# Mutating a minibinder against an AsnC family regulator

The target is an AsnC family transcriptional regulator from Hyphomicrobiaceae.

Target sequence: MLNLYLFIELLGAANPTAVLNEIKALDVESCDIRNVVQLADDKLVAHVDCENGAAATRVVVEDITGVEGVVQTNIIAVVEPTKD

Starting binder: SNWPERAVEKSKVDYDDEDIEFLLEFVRNGKEPYNQAYVLVILADKVEDPENLKEIEELLEELEESIDELDEEAARDVEEAIDFARELIKEKLN

In silico complex, binder last:
Amino acid sequence: MLNLYLFIELLGAANPTAVLNEIKALDVESCDIRNVVQLADDKLVAHVDCENGAAATRVVVEDITGVEGVVQTNIIAVVEPTKD
Amino acid sequence: SNWPERAVEKSKVDYDDEDIEFLLEFVRNGKEPYNQAYVLVILADKVEDPENLKEIEELLEELEESIDELDEEAARDVEEAIDFARELIKEKLN
Repeated sequence: MLNLYLFIELLGAANPTAVLNEIKALDVESCDIRNVVQLADDKLVAHVDCENGAAATRVVVEDITGVEGVVQTNIIAVVEPTKD
Repeated sequence: SNWPERAVEKSKVDYDDEDIEFLLEFVRNGKEPYNQAYVLVILADKVEDPENLKEIEELLEELEESIDELDEEAARDVEEAIDFARELIKEKLN
């Protein structure tokens, strides 16, 4: 299980509330989108739990970045929680 | 004007306690000094609880220790944010 902390950049014309709600509503296999919070009109942060590195890459590159209005999604931390 | 002041002006979101805890967790786990600095500036502006403000000060101190690894321009940007956030907190704790 990998915990991802993401910094998400939006288009200046994007509606940040609408983008936030679309990201929260994503139904992504092998990942769980735990939280999304707006920082600014053009910036969101997110916490996502994924089963493995391949799922983490896919959710970032294809799913979240694929949402209309998202310019870029940066992984700023990857935490591997203790299994026990 | 400098970028930390503009970041605060661009942030028009109200946060509940869960949002504040998430943002603190984001900084605690972050590995990118500029992104951590950005979030800490927003926290310094939005947080009123003295215990959370003291944690933000501790996180700012930790961030300041890490900027030696940055190039000169990046270190200057992060230090500007640290100074700005510290002033906001100072006003709230007095």

All structures and binding changes described here are computed, and none is measured experimentally.

## 1. Glu25→Phe, Phe26→Gln, Lys31→Met

What do these three mutations do to the starting binder, our first parent sequence? Computed binding goes down sharply. In the parent, Glu25 hydrogen-bonds to target Tyr5, Phe26 rests against target Tyr5, Leu6, Phe7, Val45 and Ile76, and Lys31 shares a backbone hydrogen bond with that isoleucine. The mutant cannot be placed reliably, so the decisive change is unknown.

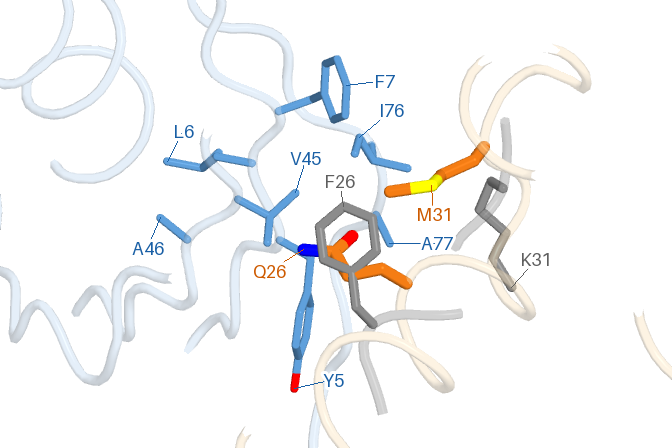
Phe26→Gln and Lys31→Met near target Tyr5, Phe7 and Ile76, with old side chains gray, new ones orange and target residues blue. Only one of the repeated predictions is pictured each time, with dashes for its possible hydrogen bonds; the text counts only contacts that most of the models share.

## 2. Ser11→Val, Val13→Thr, Phe22→Pro, Lys31→Tyr

How does a proline in helix 2 fare alongside three loop mutations? Predicted affinity is far lower, with no dependable binding arrangement. The parent's Phe22 spans target Asn35, Val37, Val45, Ala46 and His47, while its Ser11 hydrogen-bonds to the backbone of target Leu39. Proline may both uncover that patch and distort the helix.

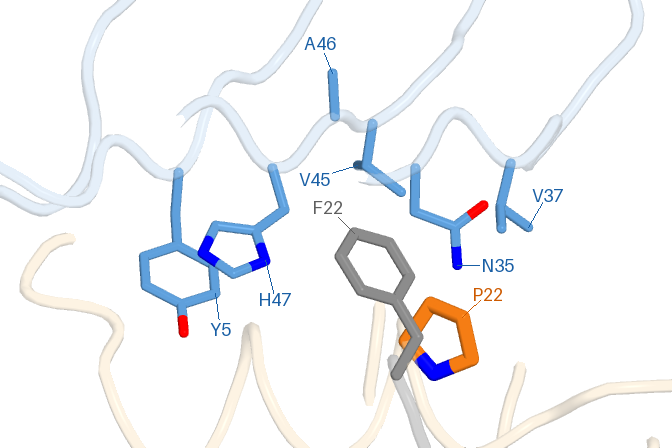
Phe22→Pro, overlaid on the parent's pose, near target Val37, Val45 and His47.

## 3. Lys10→Asn, Phe22→Tyr, Asn29→Val

What if position 22 stays aromatic while positions 10 and 29 change? The combination is predicted to be neutral, and the parent sequence stays. Binder Tyr22 retains only target Asn35 and His47, and Asn10 trades a salt bridge with target Asp42 for a backbone hydrogen bond with target Asp41. Binder Val29 adds target Ala77, so gains and losses may cancel.

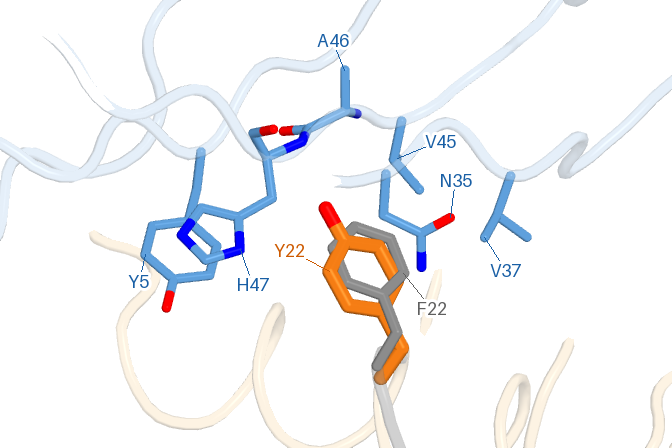
Phe22→Tyr beside target Asn35, Val37 and His47.

## 4. Lys10→Ala, Glu25→Asp, Phe26→Ala

Does shortening three interface side chains matter? Computed binding is about unchanged, and the mutant is not kept. The salt bridge to target Asp42 and hydrogen bond to target Tyr5 disappear, and binder Ala26 reaches only that tyrosine. Binder Leu23 now settles against target Leu39 and Val45, perhaps compensating.

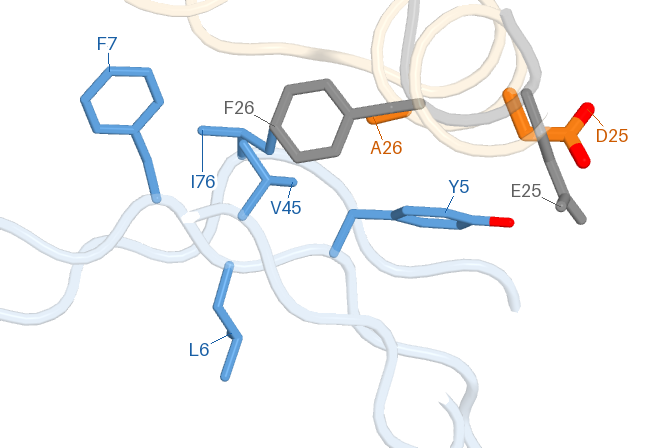
Phe26→Ala and Glu25→Asp with target Tyr5, Phe7 and Ile76.

## 5. Leu23→Trp

What comes of enlarging binder Leu23 alone? This mutation is expected to hurt badly. Leucine only grazes target Val37, Leu39 and Val45, yet tryptophan leaves no trustworthy model of the complex. Light contact apparently need not mean room for a bulky double ring.

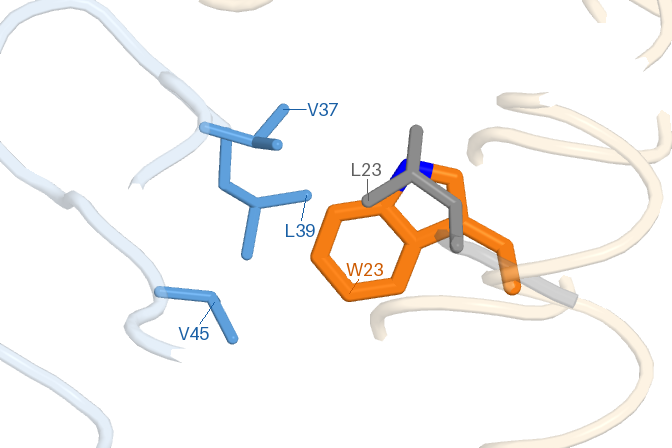
Leu23→Trp near target Val37, Leu39 and Val45.

## 6. Asp19→Ser, Phe22→Arg, Lys31→Arg

How does the binder respond to a serine and two arginines? Together they are predicted to be strongly deleterious. The parent's Asp19 merely brushes target Val37, whereas its Phe22 covers a partly hydrophobic strand surface. Burying arginine's charge there could be costly, though the mutant's position is too uncertain to tell.

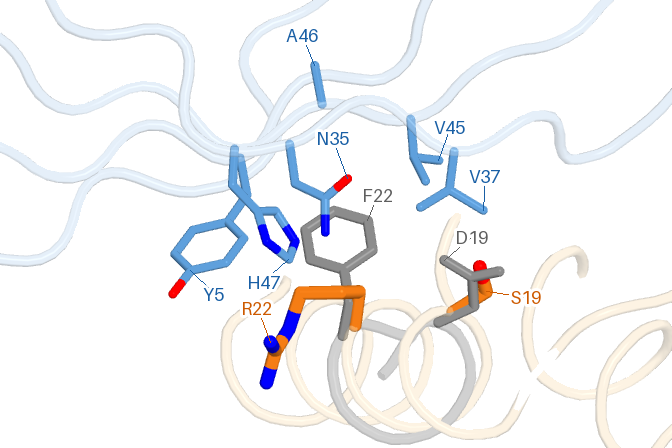
Phe22→Arg and Asp19→Ser with target Val37, Val45 and His47.

## 7. Val13→Ala, Leu23→Lys, Glu32→Arg

And what of positive charges at 23 and 32, with a smaller residue at 13? Computed binding falls steeply, and the docking becomes uncertain. Originally, binder Val13 meets target Gln38 and binder Glu32 meets target Ile76. Lysine probably suits the nonpolar target residues around binder position 23 poorly, but its effect is not isolated.

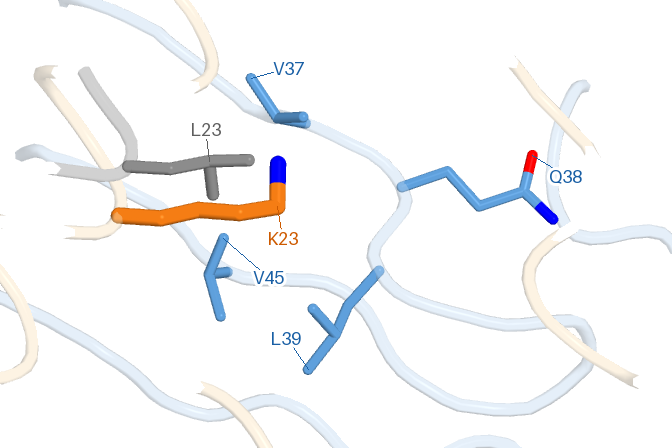
Leu23→Lys near target Val37, Leu39 and Val45.

## 8. Lys10→Asn, Phe22→Gln, Phe26→Tyr, Asn35→Tyr

What happens when both phenylalanines become more polar, along with mutations at 10 and 35? Predicted affinity is much lower, and the new contacts cannot be trusted. Glutamine removes the ring at 22. Binder positions 26 and 35 both face target Phe7 and Ile76 in the parent, so two tyrosines might crowd each other.

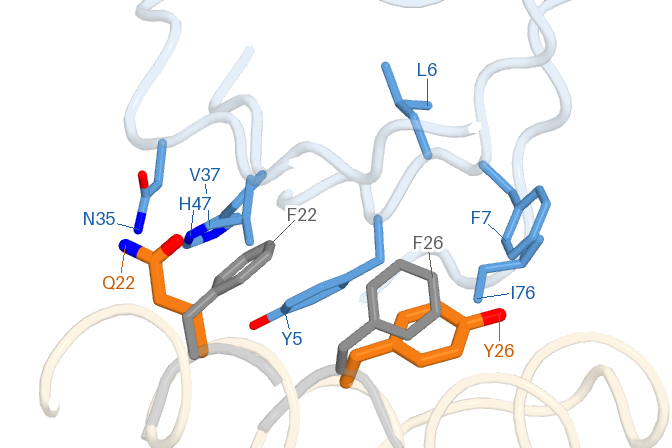
Phe22→Gln and Phe26→Tyr, overlaid on the parent's pose, with target Phe7, Val37 and His47.

## 9. Asp19→Asn, Phe22→Ile, Glu25→Gln, Phe26→Asn

How does helix 2 do with three amides and an isoleucine? The set is predicted to be very harmful, leaving no clear binding mode. Both phenylalanine rings that lie on the target's strands are gone. Since mutant 4 tolerates alanine at 26, losing Phe22 or adding polarity at 26 seems the likelier cause.

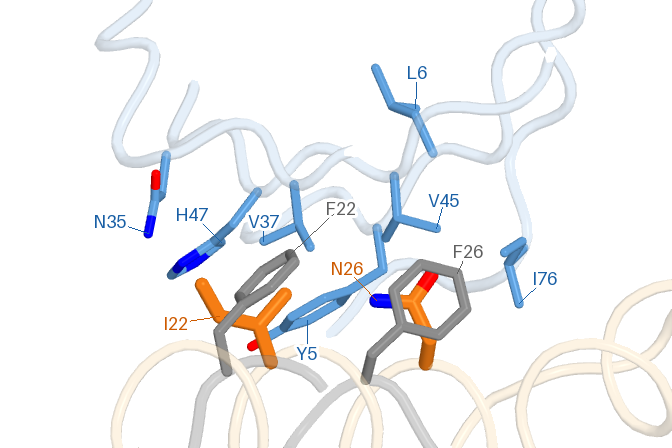
Phe22→Ile and Phe26→Asn near target Tyr5, Val37 and Val45.

## 10. Tyr15→Leu, Leu23→Phe, Asn35→Leu

What do three hydrophobic replacements bring? Computed binding goes down. Binder Phe23 engages target Val37, Leu39 and Val45, and binder Leu35 keeps its predecessor's partners. However, Leu15 loses tyrosine's contact with target Val37 and its hydrogen bond to the backbone of target Gln38. Other contacts with target Tyr5 and Leu6 also go, and the losses may outweigh the added packing.

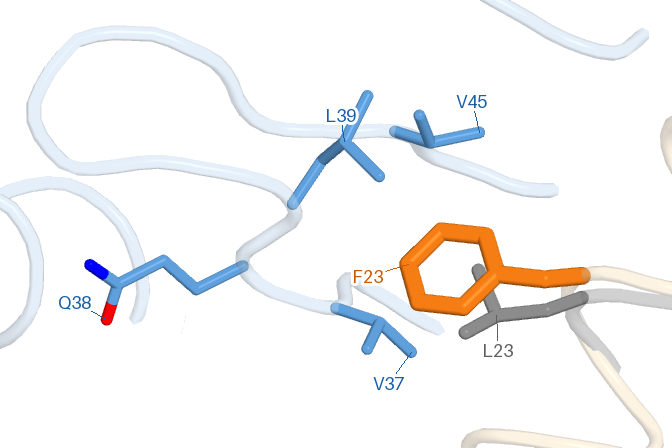
Leu23→Phe beside target Val37, Leu39 and Val45.

## 11. Asn29→Val

What does this mutation from mutant 3 do on its own? Predicted affinity is higher, and this becomes the parent sequence. In helix 2, Val29 keeps target Tyr5 and Val79 and adds Ala77, while binder Leu23 closes onto target Leu39. A small nonpolar side chain probably matches this patch better than an amide. The other mutations in mutant 3 apparently mask the benefit.

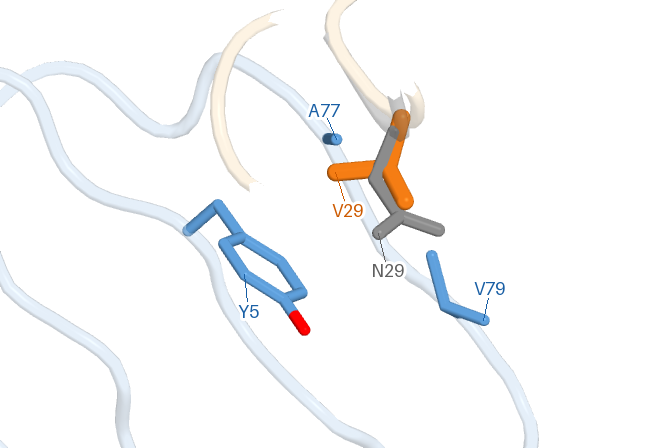
Asn29→Val with target Tyr5, Ala77 and Val79.

## 12. Val13→Gln, Glu32→Thr, Asn35→Pro

How does a proline in helix 3 fare with two loop mutations? The trio is expected to help and joins the parent sequence. The partners stay the same: target Gln38 for binder Gln13, target Ile76 for Thr32, and target Phe7 and Ile76 for Pro35. Contacts therefore do not explain the gain, although proline near the start of a helix may steady it.

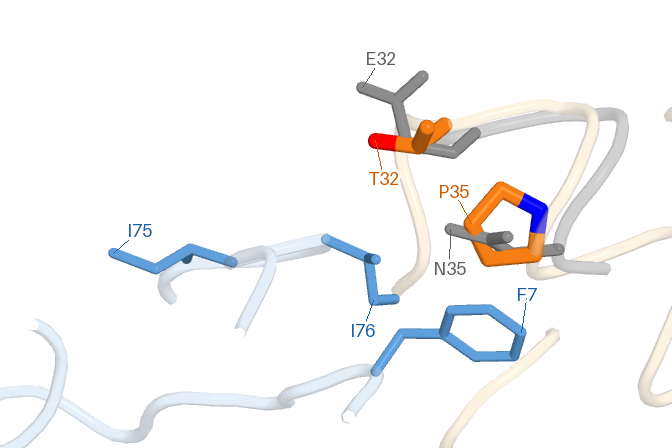
Asn35→Pro and Glu32→Thr near target Phe7, Ile75 and Ile76.

## 13. Lys12→Asn, Gln13→Thr, Phe22→Met

What follows from a flexible methionine at 22 and shorter residues at 12 and 13? Predicted affinity is lower. Binder Met22 keeps target Val45, Ala46 and His47 but loses Tyr5 and Val37, both touched by the current parent's ring. Salt bridges to target Asp41 and Asp42 vanish, as does binder Ser11's hydrogen bond. New contacts from binder Asp19 and Leu23 seem insufficient to compensate.

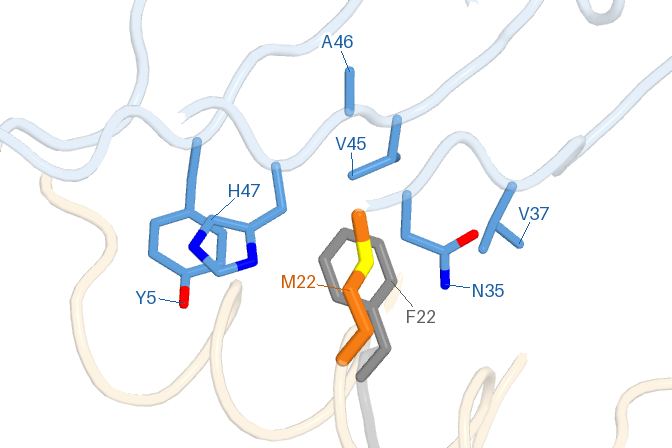
Phe22→Met with target Tyr5, Val37, Val45 and His47.

## 14. Asp19→Thr, Glu55→Lys, Glu72→Pro, Glu87→Lys

What if four acidic residues are replaced? Computed binding goes up, and all four mutations enter the parent sequence. Binder Thr19 sits against target Val37, which aspartate only skims, plausibly helped by its methyl group. The others, in helices 4 and 5, make no lasting target contact but could act through charge or folding, so none earns sole credit.

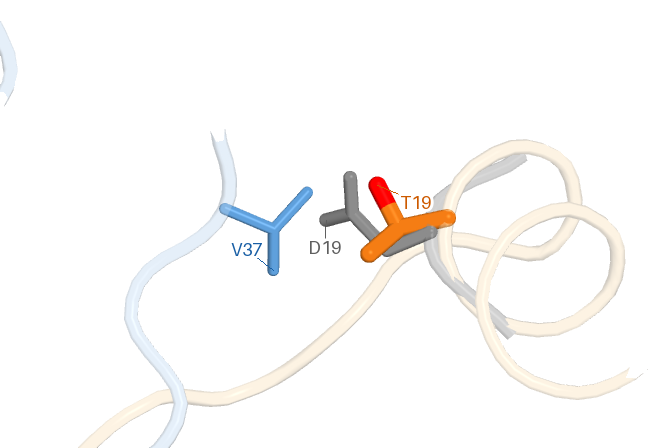
Asp19→Thr beside target Val37.

## 15. Gln13→Met, Tyr15→Gly, Phe22→Tyr

How does tyrosine at 22 do with these two loop mutations? The mutant's predicted affinity is far lower. Binder Tyr22 hydrogen-bonds to the backbone of target Ala46 and His47, and binder Lys12 finds new contacts. But Gly15 lets go of the target, Ser11 loses its hydrogen bond and Thr19 leaves target Val37, suggesting that Tyr15 helps anchor the binder's loop.

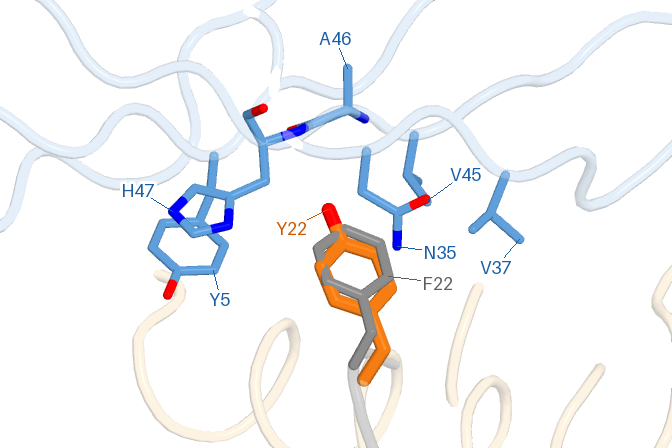
Phe22→Tyr near target Val37, Ala46 and His47.

## 16. Lys10→Gly, Leu23→Gly, Tyr38→Phe

What is the effect of two glycines and one less hydroxyl? They are predicted to be severely harmful, with no reliable placement on the target. The parent's Lys10 pairs with target Asp42, its Leu23 meets target Leu39, and its Tyr38 lies against target Phe7, Leu39, Ala40 and Lys43. The glycines remove side chains and may loosen their helices, so the hydroxyl's role remains unknown.

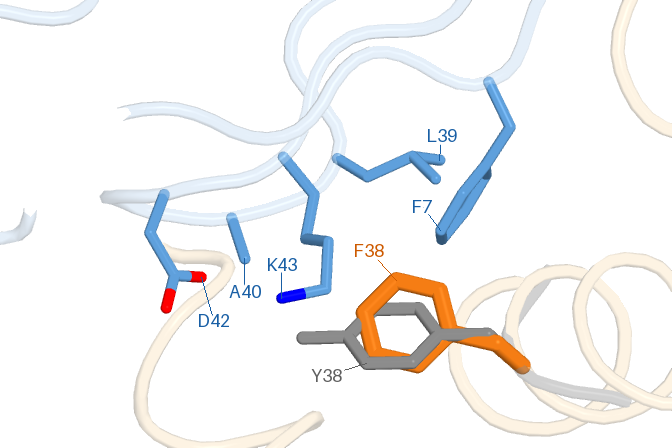
Tyr38→Phe, overlaid on the parent's pose, with target Phe7, Leu39 and Lys43.

## 17. Lys12→Arg, Glu25→Leu, Gly30→Ile

What about two more hydrophobic side chains and an arginine? Computed binding drops. Binder Arg12 preserves the salt bridge to target Asp41, and Ile30 gains packing against target Ile76 and Ala77. Yet Leu25 leaves target Tyr5, and binder Phe22 loses target Tyr5, Val45 and Ala46 while gaining target Asn35, hinting that helix 2 shifts.

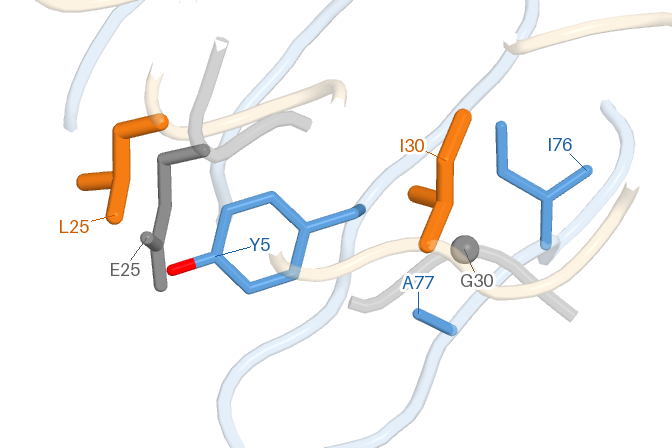
Gly30→Ile and Glu25→Leu near target Tyr5, Ile76 and Ala77.

## What this target wants from a binder

The best design is mutant 14, which also carries the mutations from mutants 11 and 12. Its predicted affinity is far higher than the starting binder's, and its interface is modelled with confidence.

Final binder: SNWPERAVEKSKQDYDDETIEFLLEFVRVGKTPYPQAYVLVILADKVEDPENLKKIEELLEELEESIDELDPEAARDVEEAIDFARKLIKEKLN

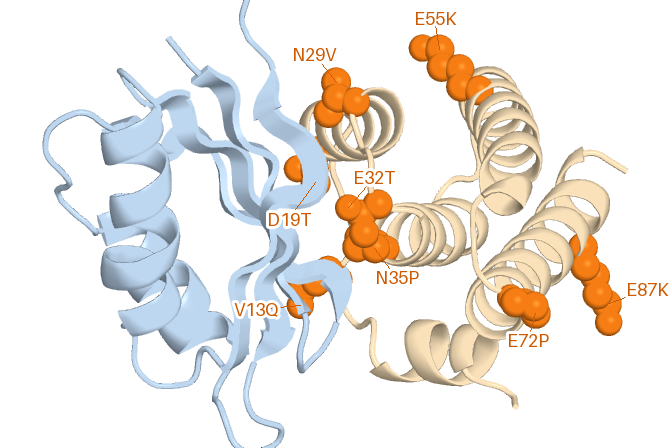
The final complex, with the target pale blue, the binder pale orange and side chains that differ from the start as orange spheres.

The predictions favor a closely fitted, largely nonpolar face against the target's strands. The clearest gain is valine at binder position 29, beside target Tyr5, Ala77 and Val79. They also favor keeping phenylalanine at 22 and leucine at 23. Binder Phe26 and Tyr38 make broad contacts, although alanine at 26 is tolerated in one combination. Gln13, Thr19, Thr32 and Pro35 are supported only as members of groups.

At the polar edge, the favored binder keeps Lys10 and Lys12 opposite target Asp42 and Asp41, while its Ser11 and Tyr15 hydrogen-bond to the target's backbone.

The predictions argue directly against tryptophan at binder position 23. Less directly, through combined mutations, they discourage lysine or glycine there, nonaromatic residues at 22, and removing Tyr15.